The target is profilin from Eumalacostraca.

Target sequence: MSWNTYVENLENTNNVAKAAICGQDGSTWACSQGWNISPQEAQTLAAAFKDSSVLVEKGMFVGGERFVYLSGDDEVLRGRKGQTGLHVSKTKSAIIIGFYQDPTQPSQCAKEVDNVAEYLKSQNL

Starting binder sequence: GIEELKEKYPDDIEALMDYMADFFGGNPDEEEKEAIELAALYIVAKRIGNKELQKFLFERFEKAMRKMAKKRGISEEKYEKFKRLFLN

All structures and binding outcomes here are computed predictions, not laboratory measurements.

In trial 1, the Y19H+R47W variant is likely to bind the target less avidly than the starting design, which remains the running best. Originally, Y19 on binder helix 2 rests against target L70, while R47 on binder helix 3 lies against target V56 and hydrogen bonds to the backbone of target Y69. The variant cannot be placed reliably on the target, so its contacts are unknown, and the loss cannot be assigned to either mutation.

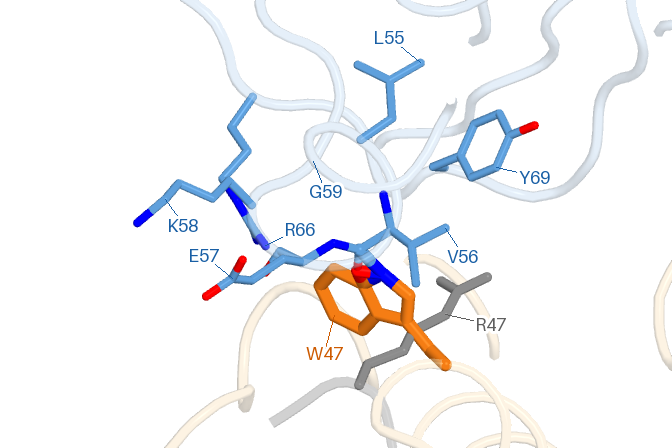
R47W with target L55, V56, E57, K58, G59, R66 and Y69, showing the old side chain in gray, the new one in orange and target residues in blue. The close-ups each come from a single predicted structure, whose polar contacts are dashed; only those that persist from model to model count as bonds in the text.

In trial 2, R47M is a predicted loss for binding and is set aside. Again, no dependable binding orientation emerges. Methionine is long and flexible like arginine, but its side chain cannot donate a hydrogen bond, which suggests that the link to the backbone of target Y69 matters.

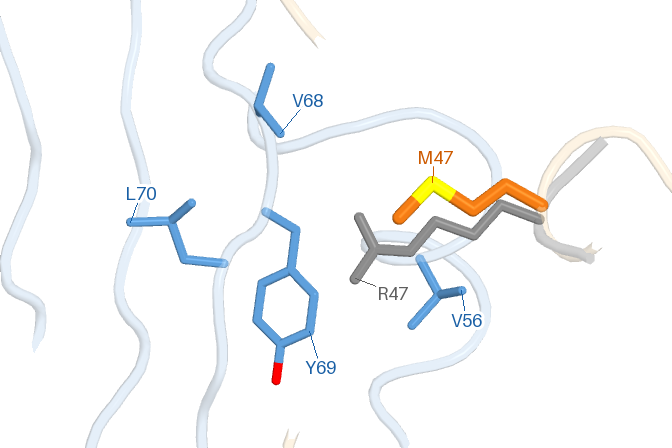
R47M, with the variant overlaid on the earlier design's pose, beside target V56, V68, Y69 and L70.

Trial 3 assesses D18S. The predicted verdict is a gain, and the variant becomes the running best. The aspartate on binder helix 2 has no stable partner, whereas serine hydrogen bonds to target R80, Q83 and the backbone of G82. A small hydroxyl probably fits this junction of strand and loop better than a carboxylate does. Nearby, binder Y19 now meets target R80, and binder D22 sits close to the similarly charged target D102.

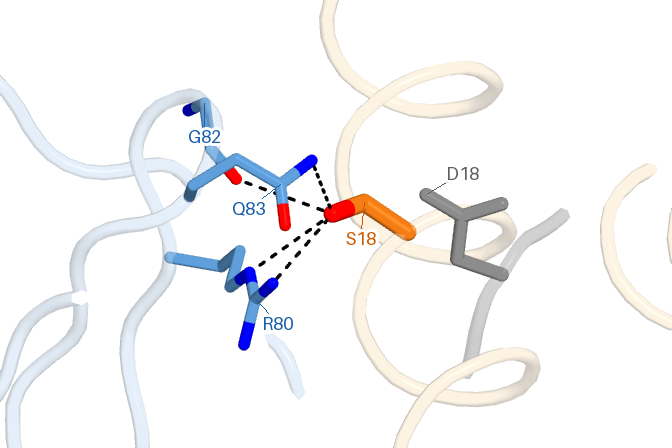
D18S with target R80, G82 and Q83.

In trial 4, the S18E variant is expected to bind less avidly than the running best, so serine stays. Glutamate gives up the serine's hydrogen bonds and only grazes target R80, despite their opposite charges. Binder Y19 trades target R80 and P106 for packing and a hydrogen bond with S71, and binder L16 loses target L70. The longer side chain may be shifting how the helix sits.

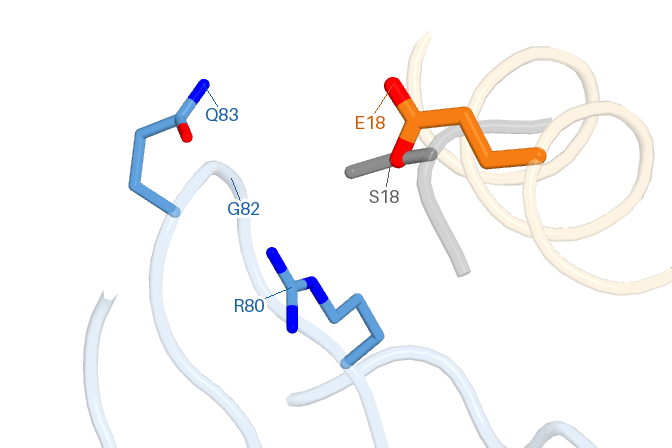
S18E with target R80, G82 and Q83.

In trial 5, Y19M is a large predicted loss for binding and is dropped. In the running best, the tyrosine lies against target L70, R80 and P106, linking the target's sheet to a neighboring helix. With methionine, the binder's placement is uncertain. A flexible hydrophobic chain seems a poor substitute for the broad, rigid ring.

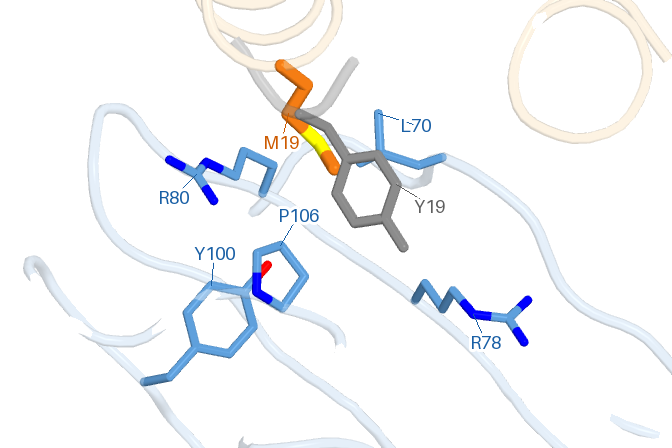
Y19M with target L70, R78, R80, Y100 and P106.

Trial 6 assesses D22L. The computed verdict is neutral, and the running best keeps D22. On binder helix 2, this aspartate forms a salt bridge with target R80 and touches P106, but also lies near the negative charge of target D102. Leucine retains only the P106 contact. Binder S18 also loses its hydrogen bond to target Q83, and binder Y19 loses target R80. Relief from charge repulsion may roughly offset these lost interactions.

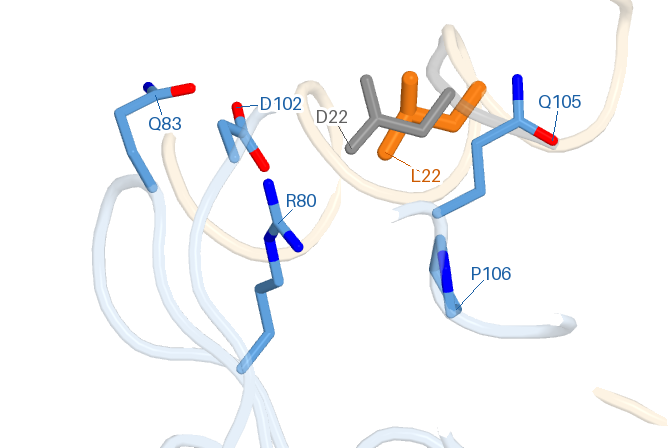
D22L with target R80, Q83, D102, Q105 and P106.

In trial 7, the L85N variant is predicted to bind about as well as the running best and is not carried forward. Leucine and asparagine at this site on binder helix 5 both lean against target R78, so the contact does not appear to need a hydrophobic side chain. Elsewhere, binder R47 loses its contact with target V56, with no evident net cost.

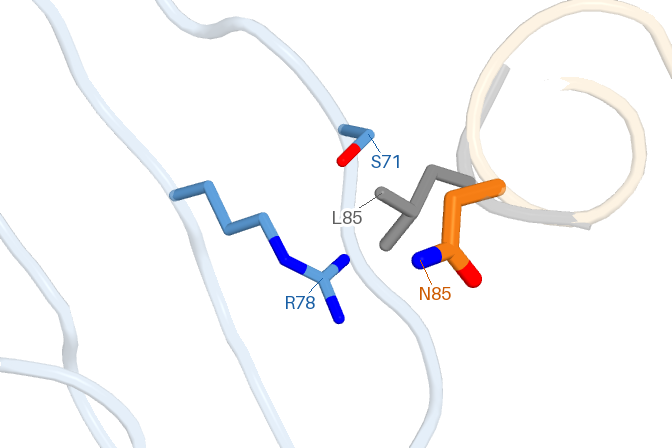
L85N with target S71 and R78.

In trial 8, S18D+Y19F is a modelled loss for binding, and neither mutation is kept. Restoring aspartate replaces the serine's hydrogen bonds with glancing contacts to target R80 and G82. Phenylalanine keeps target L70 and P106 but meets R78 in place of R80. Binder F86 also loses target L70, and binder D22 is no longer near target D102. Given trial 3, the change at position 18 could explain the loss, leaving the value of the tyrosine hydroxyl unresolved.

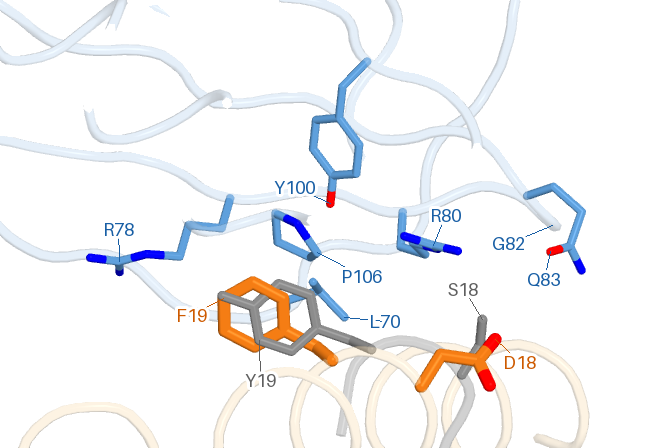
S18D+Y19F with target L70, R78, R80, G82, Q83, Y100 and P106.

Trial 9 assesses L85D. The predicted verdict is a gain, and the mutation joins the running best. Aspartate preserves the leucine's contact with target R78 and adds a salt bridge to it. Binder F86 now reaches R78 too, although binder K81 brings a like charge close to that arginine. Since the similarly sized but uncharged asparagine makes little difference, the negative charge is the likely source of the gain.

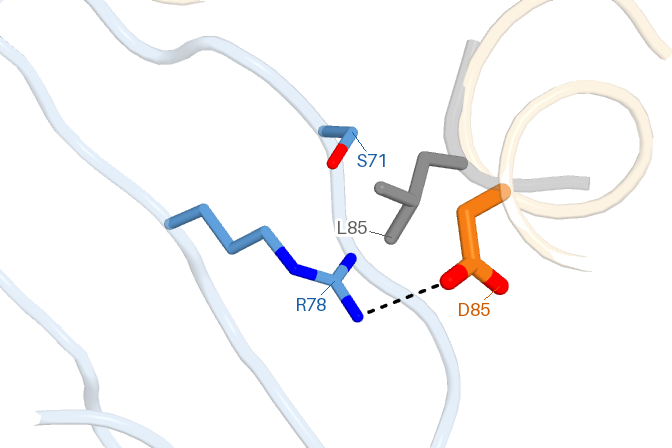
L85D with target S71 and R78.

In trial 10, the L16I+R47I variant is expected to bind far less avidly than the running best and is discarded. On binder helix 2, isoleucine 16 contacts target L70, as leucine does. Binder R47, which at this stage lies against target Y69 and hydrogen bonds to the backbone of Y69 and L70, gives way to an isoleucine that contacts only target V56. Binder D12 gains a salt bridge with target R66, while binder D22 loses target P106. The missing backbone hydrogen bonds are a plausible cause, but the change of shape at position 16 may also contribute.

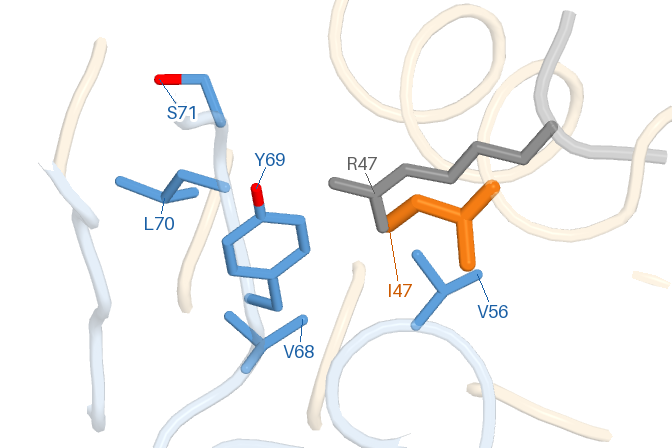
R47I with target V56, V68, Y69, L70 and S71.

In trial 11, R47V is a large predicted loss for binding, so arginine stays. The variant has no reliable placement on the target. Valine has neither the reach nor the side-chain donors to bond to the backbone of target Y69 and L70. Together with the methionine result, this suggests that hydrophobic contact cannot replace the arginine's hold on this strand.

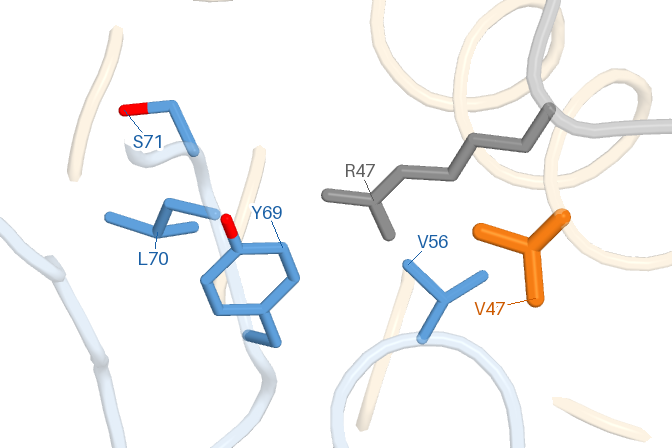
R47V with target V56, Y69, L70 and S71.

Trial 12 assesses L16V. The computed verdict is a large loss, and leucine is retained. Leucine sits against target L70, whereas valine, one carbon shorter, hardly reaches it, and binder R47 also stops lying against target Y69. The site seems to need leucine's reach, and valine's weaker preference for helices may add to the cost.

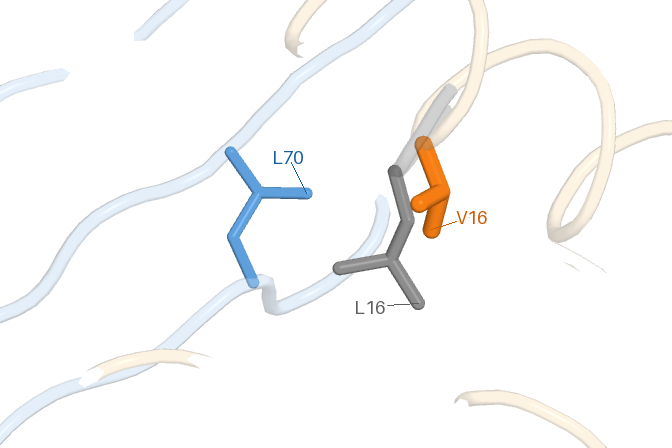
L16V with target L70.

In trial 13, the D12E variant is predicted to bind more avidly than the running best and replaces it. The aspartate on binder helix 2 rests against target V68, while glutamate only brushes it, so the contacts do not explain the gain. Glutamate generally suits helices better than aspartate, which is one possible reason.

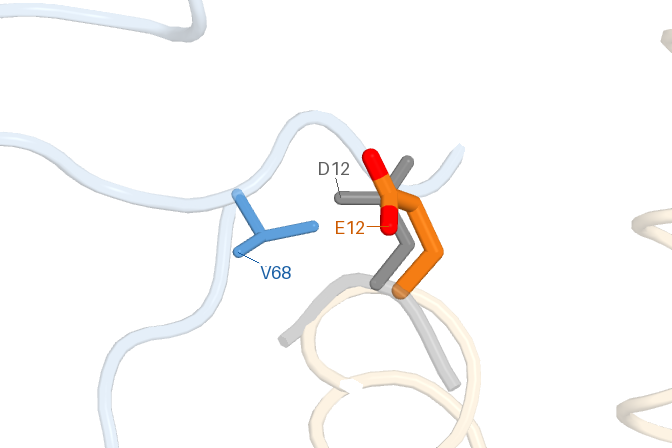
D12E with target V68.

In trial 14, D11E+F23E is a predicted gain for binding, and both mutations are carried forward. They lie toward opposite ends of binder helix 2. Where D11 only skims target V68, the longer E11 settles against it and forms a salt bridge with target R66. Where F23 scarcely meets target P106, E23 lies against P106 and S107 and hydrogen bonds to both the side chain and backbone of S107. These target residues begin a helix, where exposed backbone NH groups typically welcome a carboxylate. Binder D22 loses target P106. Both glutamates add plausible interactions, but neither mutation is tested alone.

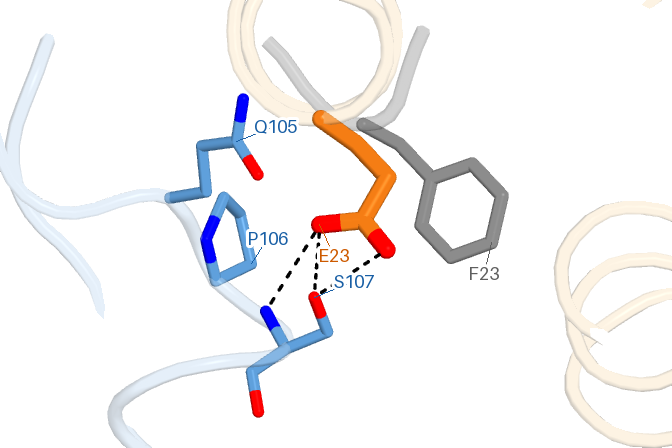
F23E with target Q105, P106 and S107.

Trial 15 assesses E23V. The predicted verdict is a large loss, so E23 stays. Valine gives up the contacts with target P106 and S107, including the hydrogen bonds, and makes only faint contact with Q105. Binder Y19 regains target R80 and binder D22 regains target P106, but the backbone of binder S18 loses a hydrogen bond to R80. Neither valine nor phenylalanine engages this spot well, which points to a need for a hydrogen bond acceptor with enough reach.

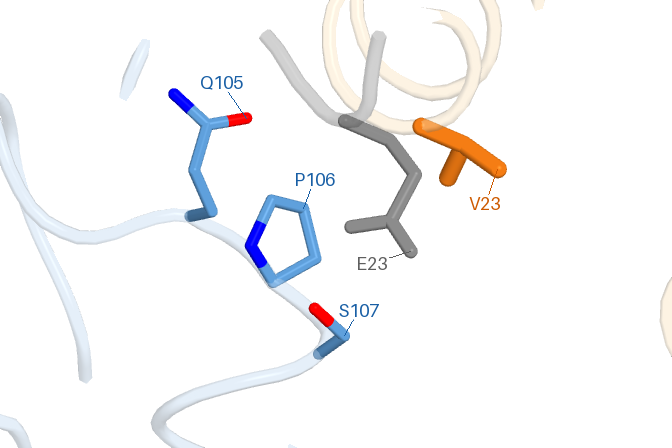
E23V with target Q105, P106 and S107.

In trial 16, the S18E+F86V variant is expected to bind far less avidly than the running best and is not kept. Glutamate again replaces the serine's hydrogen bonds with marginal contacts, here to target R80, G82 and Q83. On binder helix 5, F86 covers target L70, S71 and R78, whereas valine only grazes S71. Binder D85 loses its packing against target R78 and the hydrogen bond between its own backbone and target S71. Binder K81 moves away from target R78, and binder R47 regains target V56. S18E alone is a smaller loss in trial 4, so removing the ring probably adds to the damage, though the two trials start from different designs.

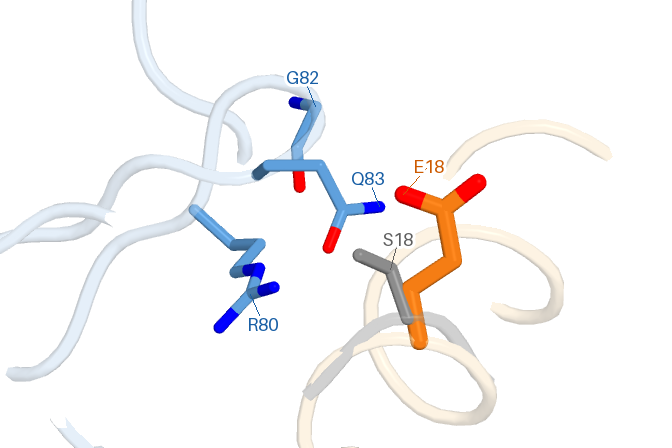
S18E with target R80, G82 and Q83.

The best design overall is the one from trial 14, which carries D11E+D12E+D18S+F23E+L85D. It ranks far above the starting design in predicted binding, and its interface is modelled with confidence.

Final binder sequence: GIEELKEKYPEEIEALMSYMADEFGGNPDEEEKEAIELAALYIVAKRIGNKELQKFLFERFEKAMRKMAKKRGISEEKYEKFKRDFLN

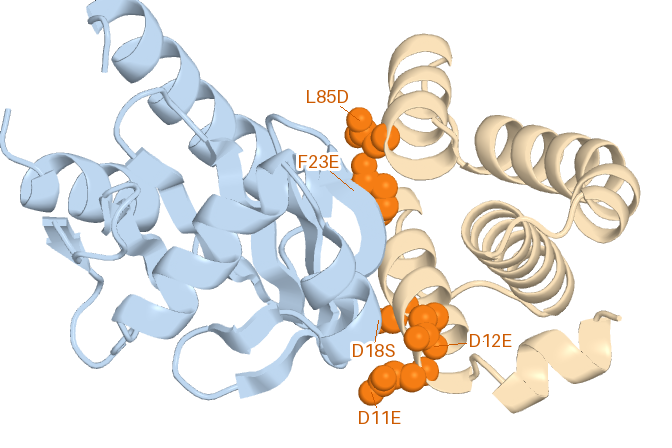
The whole final complex, with the target in pale blue, the binder in pale orange and the side chains that differ from the start as orange spheres.

The predictions favor a binder that covers the hydrophobic patch around target V68, L70 and P106 and surrounds it with well-matched polar groups. At the center, binder A15 sits against target V68 and R80, while binder L16, Y19 and F86 converge on target L70. The preferred side chains are leucine at 16, tyrosine at 19 and probably a large aromatic at 86.

Around that center, the predictions favor a small hydroxyl at binder position 18 for target R80, G82 and Q83, and arginine at 47 for the backbone of target Y69 and L70. Acidic side chains suit particular partners: aspartate at 85 for target R78, glutamate at 23 for target S107 and, less certainly, glutamate at 11 for target R66. Glutamate is also preferred to aspartate at 12, for reasons the contacts leave open. Binder D22 pairs with target R80 but can give way to leucine, and binder K78 makes a hydrogen bond to target Q105 whose importance is untested.

The changes to avoid, by these predictions, are an acidic residue at binder position 18, a hydrophobic replacement for R47, methionine at 19, and valine at 16, 23 or probably 86.